Student: What is the target, and what is its site like?

Tutor: It is cytidylate kinase from Bacillota, an enzyme that phosphorylates CMP. The site is mostly helical, with hydrophobic side chains lying among lysines and glutamates.

Student: Here is the target sequence: MEKHLVICIGRQFGSGGREIGLGLAKKLGIRFYDKEILKKAAEESGIVEELFEKADEKPTNSFLYSLSMGTHGQAMNFTNYNDYLTNDKLFLFQSNTIRDMAEKDSCVIIGRCADYILRGRKDMLSVFIHAPMELRIQRISRVRNVEEDAARSLIKKTDRQRANYYNFYADNDWGAADSYDVAINSGKLGVEKSIEVLAGICEHL

And this is the starting minibinder, of 74 residues: HKMTDEEITEEIDKLLAKISFEQDENKTLELAGQIAVLMMQTGDKEVFSDNFIKVLIAIPFDFWVDFIQELRKV

Here is the predicted structure of the unmutated complex.
């Protein structure tokens, strides 16, 4: 692909959205970013270095600490200002990483509010991948080797977590049709046709 | 017997699998705390970093600060 393009993909869990994103990146010959954004942000924030240096100096008696996590049972107290600054710092570095990646390479980016962070760019396409619940249950049950009740619970939990993250930082509603340039029902199209349709859209931009 | 980084990672992966299916927030935090203890025994920085990221991906965003604070306490 000779034209610079960034495709930001949001997705329901079990819809095949990651597989579609990876396939699209391969078909277009462009970069694919998933977990690297959080890893780079965590490293650049200094949090990983701080925690590892502390770990490297600690004796083995640190085993006592996890079982005394009664503060976690009471950890619903999020009034500590430093605690909020830590999350804001991670989001800030993720935002910077996303902007850097979008500047350097044509790419597909999975989640992380990338569509919101890159909003207003003329070379950005925001996409949401969804599928009927029953098909998502079947996919997750097969891929994770779990019963359908467990798959349903995992889907609901994961979708809620993704919505909470997106809605907290973005000024849009996760999964709402008017939050995205394109919404694809992968249950109807299947993974391969979803890739073909998205590639066709990308080539006409 | 001191666990190797490989043994630590294998145990963390088992605990992450339990977190995936856990519905109770307090039990999720308890499992994350067990992971924190294991992570503080890690000798290699890249292994530590990879496991740290796996935990953040696996737990709700609202608990990231709690997990980081537990690592700081160890």
């Amino acid at each position: 692909m000779e034209k610079h393009l960034v495709i930001c993909i949001g997705r329901q869990f079990g819809s095949g959205g990651r597989e579609i994103g990876l396939g699209l990146a391969k078909k277009l010959g462009i970069r694919f970013y998933d977990k690297e954004i959080l890893k780079k942000a965590a490293e650049e924030s200094g949090i990983v270095e701080e925690l590892f240096e502390k770990a490297d100096e600690k004796p083995t008696n640190s085993f006592l600490y996890s079982l005394s996590m009664g503060t976690h049972g009471q950890a619903m107290n999020f009034t500590n200002y430093n605690d909020y600054l830590t999350n804001d710092k991670l989001f800030l570095f993720q935002s910077n990483t996303i902007r850097d990646m979008a500047e350097k390479d044509s790419c597909v980016i999975i989640g992380r509010c990338a569509d919101y962070i890159l909003r207003g760019r003329k070379d950005m396409l925001s996409v949401f991948i969804h599928a009927p619940m029953e098909l998502r249950i079947q996919r997750i049950s097969r891929v994770r080797n779990v019963e359908e009740d467990a798959a349903r619970s995992l889907i609901k939990k994961t979708d809620r977590q993704r919505a909470n993250y997106y809605n907290f930082y973005a000024d849009n509603d996760w999964g709402a049709a008017d939050s995205y340039d394109v919404a694809i029902n992968s249950g109807k199209l299947g993974v391969e046709k979803s890739i073909e349709v998205l590639a066709g859209i990308c080539e006409h931009l | 017997h001191k666990m190797t980084d490989e043994e630590i990672t294998e145990e963390i992966d088992k605990l992450l699998a339990k977190i995936s299916f856990e519905q109770d927030e307090n039990k999720t935090l308890e499992l994350a705390g067990q992971i924190a203890v294991l992570m503080m025994q890690t000798g290699d920085k890249e292994v530590f970093s990879d496991n740290f990221i796996k935990v953040l991906i696996a737990i709700p965003f609202d608990f990231w600060v709690d997990f980081i604070q537990e690592l700081r306490k160890v």

What are the comparisons based on?

Tutor: All structures and outcomes here are computed predictions, and no binding has been measured. Each variant is made from, and compared with, the best binder so far, called the template.

Student: What does S49L do, in the binder's third helix?

Tutor: It ranks better and becomes the template. Serine hydrogen-bonds to target E43, whereas leucine lies against target K39, E43 and V48. The pose shifts, and binder F48 also reaches V48. Leucine probably suits this spot because lysine and glutamate have hydrocarbon stems that extend the nonpolar surface around the valine.

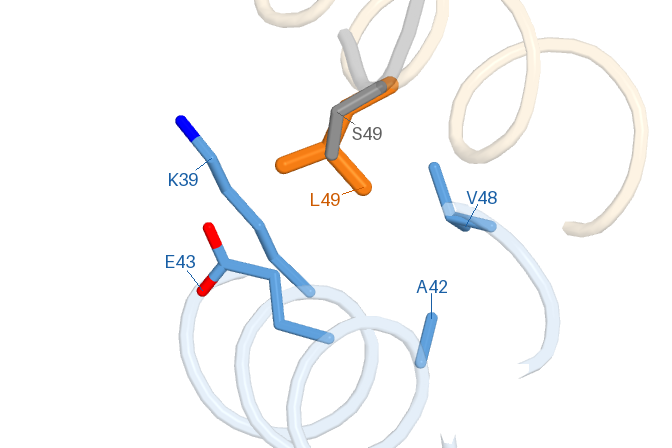
S49L beside target K39, A42, E43 and V48, with the old side chain gray, the new one orange and target residues blue. Here and below, any dashes link polar atoms that lie close in one sampled model; a bond that most other predictions lack is treated as absent in the text.

Student: And R72I, in the fourth helix?

Tutor: Predicted binding is essentially unchanged, so R72 stays. A backbone hydrogen bond with target K54 gives way to packing against target L64, and the pose moves, bringing binder F61 onto target L90 and F91. The losses and gains may cancel.

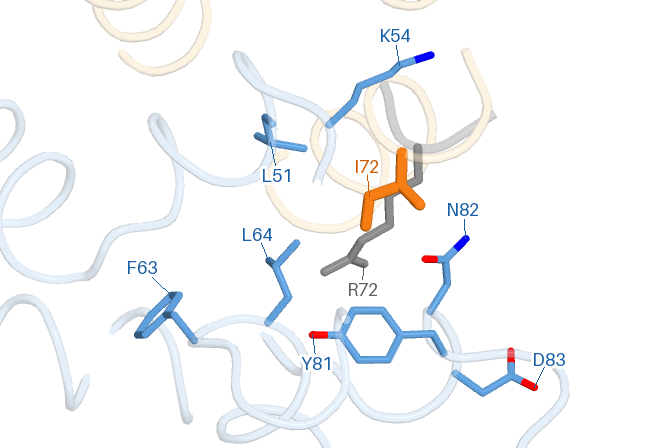
R72I with nearby target residues, including L51, K54, F63 and L64.

Student: How about V65E, in the same helix?

Tutor: The modelled interaction gets stronger, and E65 is carried forward. Valine rests on target D83 and N87. In a shifted pose, glutamate rests on D83 and T86 and hydrogen-bonds to that threonine, which a valine side chain cannot do. New contacts from binder F61 to target N87 and N164 may also help.

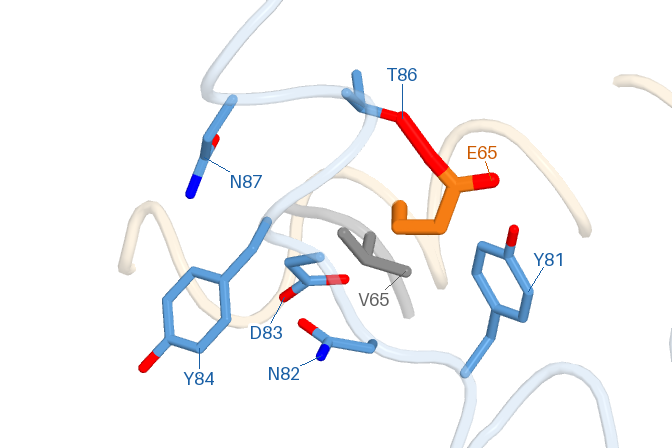
V65E with target residues including D83, T86 and N87.

Student: What happens with L29A, in the second helix?

Tutor: It ranks about the same and is not kept. In this template neither leucine nor alanine holds a lasting contact with the target, so there seems little to lose.

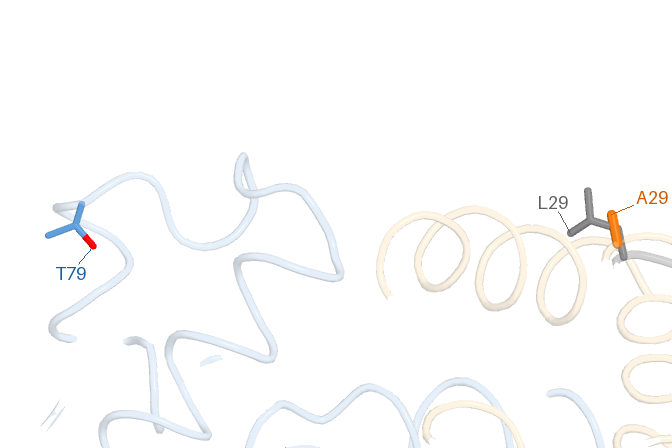
L29A shown with target T79.

Student: What if binder position 49 becomes aromatic, with L49Y?

Tutor: Predicted affinity falls, and leucine stays. Tyrosine still touches target K39 and V48 and adds a hydrogen bond to the K39 backbone. However, it leaves target E43, and binder E46 loses its salt bridge to K39. The large ring may disturb the arrangement around that lysine.

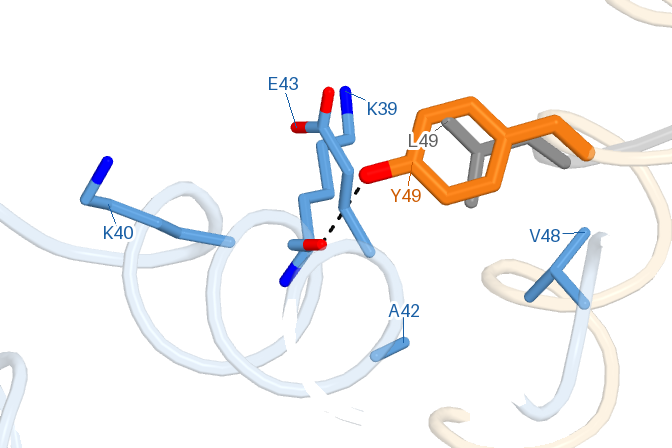
L49Y among target K39, K40, A42, E43 and V48.

Student: And next door, D50Y?

Tutor: That is strongly disfavored by the calculation, so D50 remains. Aspartate forms a salt bridge with target K39, while tyrosine finds no stable partner. The bridge from binder E46 to K39 disappears too, which suggests that pairing this lysine with negative charge matters a good deal.

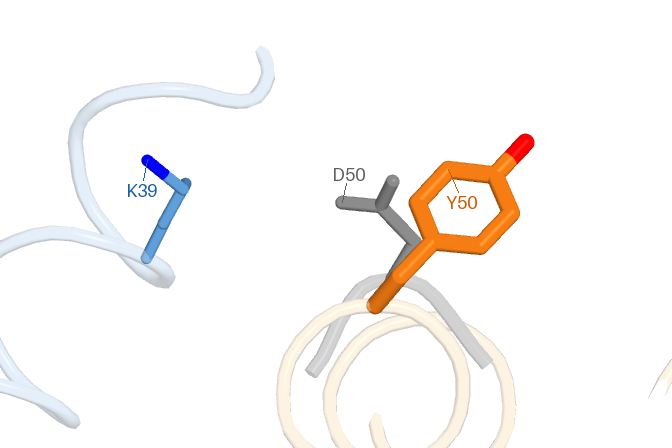
D50Y shown with target K39.

Student: How do W64H, Q69L and R72K fare together in the fourth helix?

Tutor: The variant ranks far worse, and all three are dropped. Tryptophan packs against target L38 and L90, but histidine only grazes target N87. L69 reaches target F78 where glutamine had no regular contact, and K72 preserves the salt bridge to target E50 while touching L51. Losing the large hydrophobic ring is the likeliest cause, though this variant cannot separate the three.

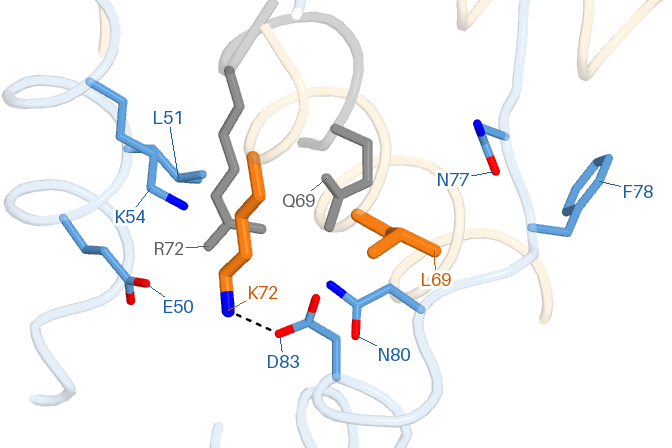
R72K and Q69L with target residues including E50, L51 and F78.

Student: What about S20D, in the first helix, along with L49M and L71M?

Tutor: There is no clear change in predicted binding, and the template stands. Binder position 20 trades a backbone hydrogen bond with target K157 for a salt bridge to R144 and contact with L154. The methionines keep the leucines' target partners: K39, E43 and V48 for position 49, and L51 for position 71 in the fourth helix. They look like tolerable replacements, although opposing effects could be hidden.

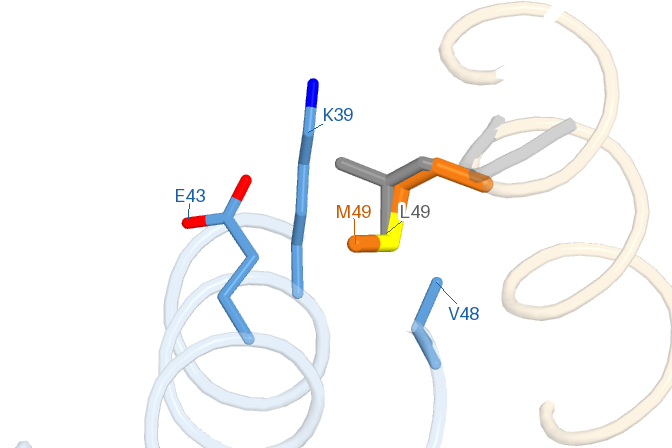
L49M beside target K39, E43 and V48.

Student: And L49V on its own?

Tutor: It ranks about level with the template, which keeps leucine. The shorter valine touches target K39 and V48 without reaching E43, so packing against that glutamate appears dispensable.

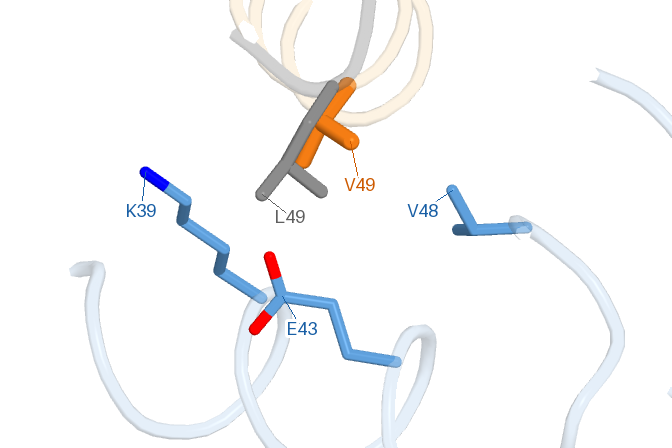
L49V beside target K39, E43 and V48.

Student: What comes of combining L49G, L56A and E70Q?

Tutor: Predicted binding is greatly reduced, and none is kept. The complex is too uncertain for new contacts to be described. In the template, binder L49 covers the patch around target V48, binder L56 meets target L38, and binder E70 has no persistent partner. Removing both leucines plausibly strips packing from the third helix, and glycine may destabilize it, but no single substitution can be blamed.

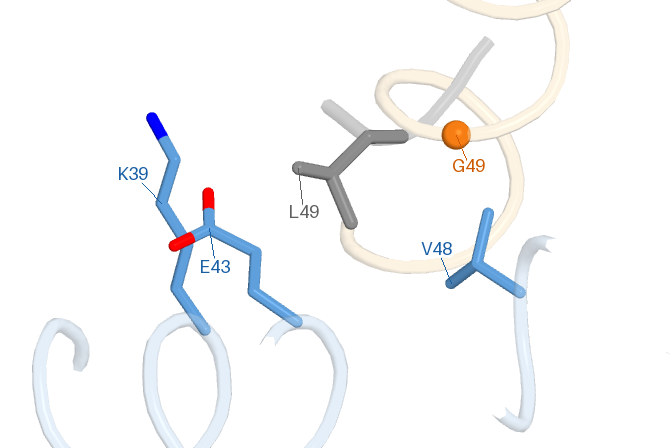
L49G shown with target K39, E43 and V48.

Student: What does reversing a charge with R72D do?

Tutor: The modelled interaction gets weaker, so arginine stays. In this template R72 pairs with target E50. Aspartate turns to target K54, making a salt bridge and a backbone hydrogen bond, while binder E65 loses its hydrogen bond to target T86. Since isoleucine is tolerated in an earlier template, the cost may come more from placing an acid near E50 than from losing arginine.

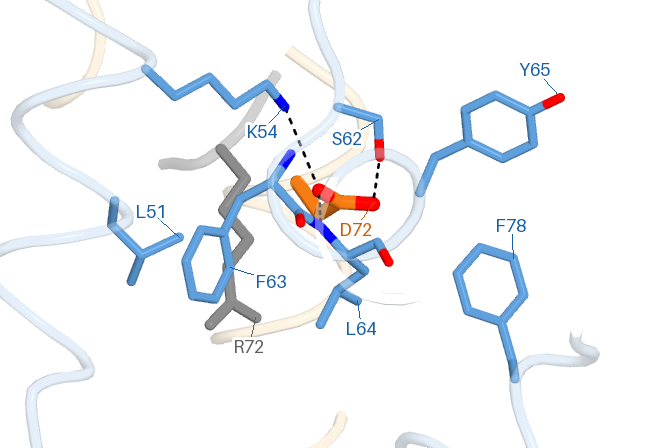
R72D with target residues including L51, K54 and L64.

Student: And W64L alone?

Tutor: It ranks worse, and tryptophan is retained. Leucine sits against target T86 and N87 instead of L38 and L90. Binder L56 picks up L90, apparently without making up the difference. This suggests that position 64 needs size as well as hydrophobicity to span the target's leucines.

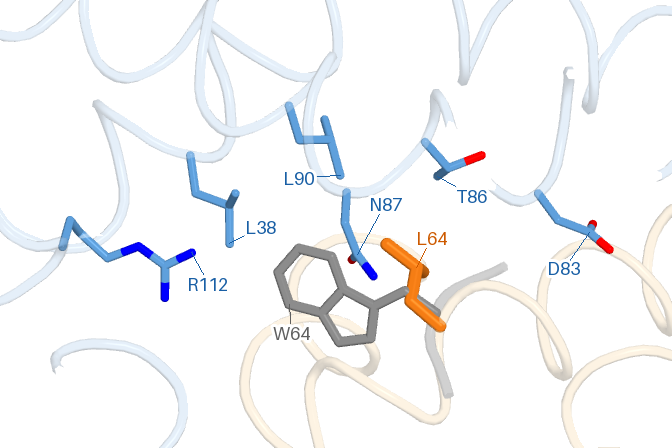
W64L with target residues including L38, T86, N87 and L90.

Student: How about I53V in the third helix with D62M in the fourth?

Tutor: Predicted affinity rises, and both enter the template. Valine touches target L38 and K39 just as isoleucine does, and methionine, like aspartate, merely brushes target N87. The contacts do not explain the gain, and neither substitution can be credited alone.

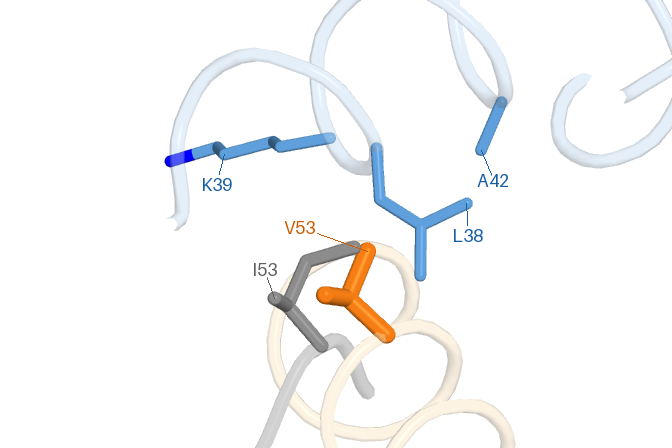
I53V beside target L38, K39 and A42.

Student: What about D44Y, F63M and L71I together?

Tutor: The calculation favors this variant, making it the template. Binder position 44, in a loop, only skims target F52 before and after, and position 63, in the fourth helix, has no settled contact either way. I71 meets target L51 as leucine does. Elsewhere binder Q23 gains a hydrogen bond to target S153, but that also appears in variants that rank no better, so it is a poor explanation.

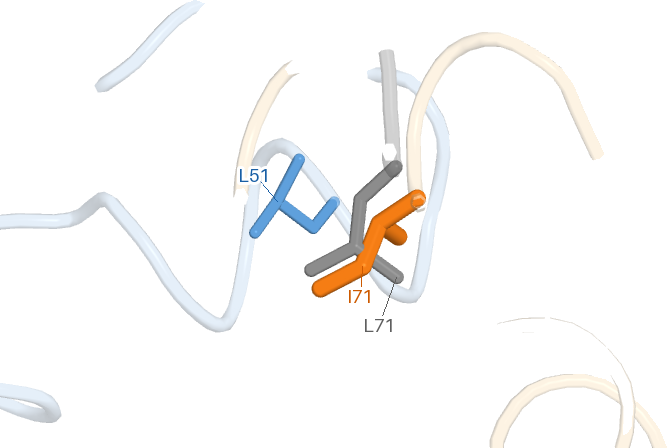
L71I beside target L51.

Student: What if I71L restores the leucine, leaving Y44 and M63 in place?

Tutor: Predicted binding is reduced, so I71 stays. Both isomers contact target L51, but with leucine, binder I68 loses its own contact with L51. This isolates a preference for isoleucine in this template, perhaps because its branching lets the neighboring helical turn fit more closely.

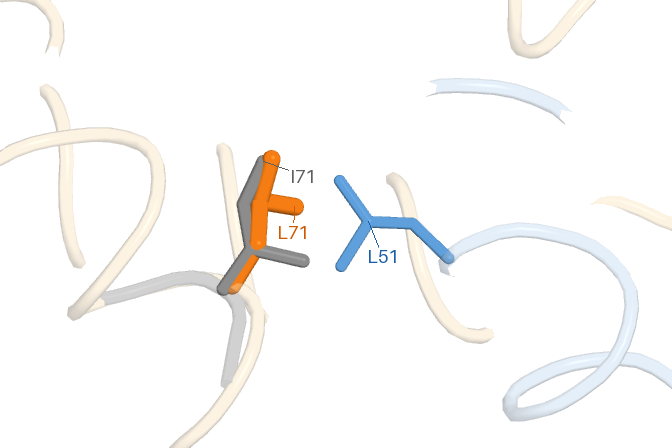
I71L beside target L51, with the old binder laid onto the new pose.

Student: Which design is best overall?

Tutor: The one carrying D44Y, S49L, I53V, D62M, F63M, V65E and L71I. It ranks far better than the start, and its interface is predicted with confidence. Its sequence is: HKMTDEEITEEIDKLLAKISFEQDENKTLELAGQIAVLMMQTGYKEVFLDNFVKVLIAIPFMMWEDFIQEIRKV

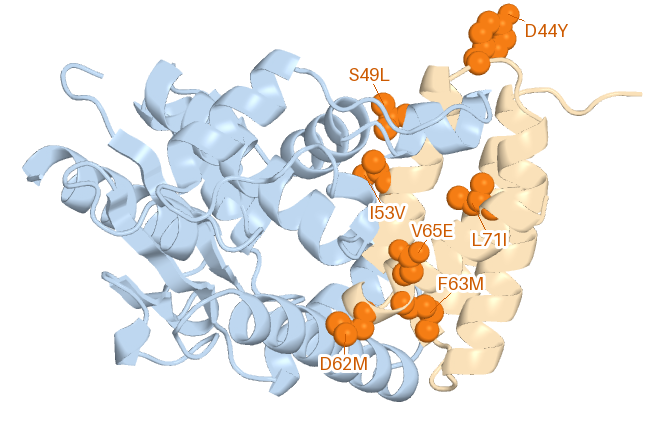
The whole final complex, with the target pale blue, the binder pale orange and side chains that differ from the start as orange spheres.

Student: So what does this target want from a binder?

Tutor: The predictions favor a hydrophobic face on the binder's third and fourth helices. They prefer tryptophan at 64, spanning target L38 and L90, isoleucine at 71 against target L51, and a moderately sized nonpolar residue such as leucine or valine at 49. Binder F48 and F52 cover target V48 and L51, V53 and L56 meet target L38, and F61 lies on target Y165, F168 and Y169, though none of these is varied alone.

Around that face, they favor aspartate at 50 for target K39 and glutamate at 65 for target T86. Binder R72 pairs with target E50, and the end of the first helix makes backbone hydrogen bonds with target K157. The predictions argue against tyrosine at 49 or 50, serine at 49, a smaller side chain at 64, an acid at 72 and, less certainly, trimming 49 and 56 together.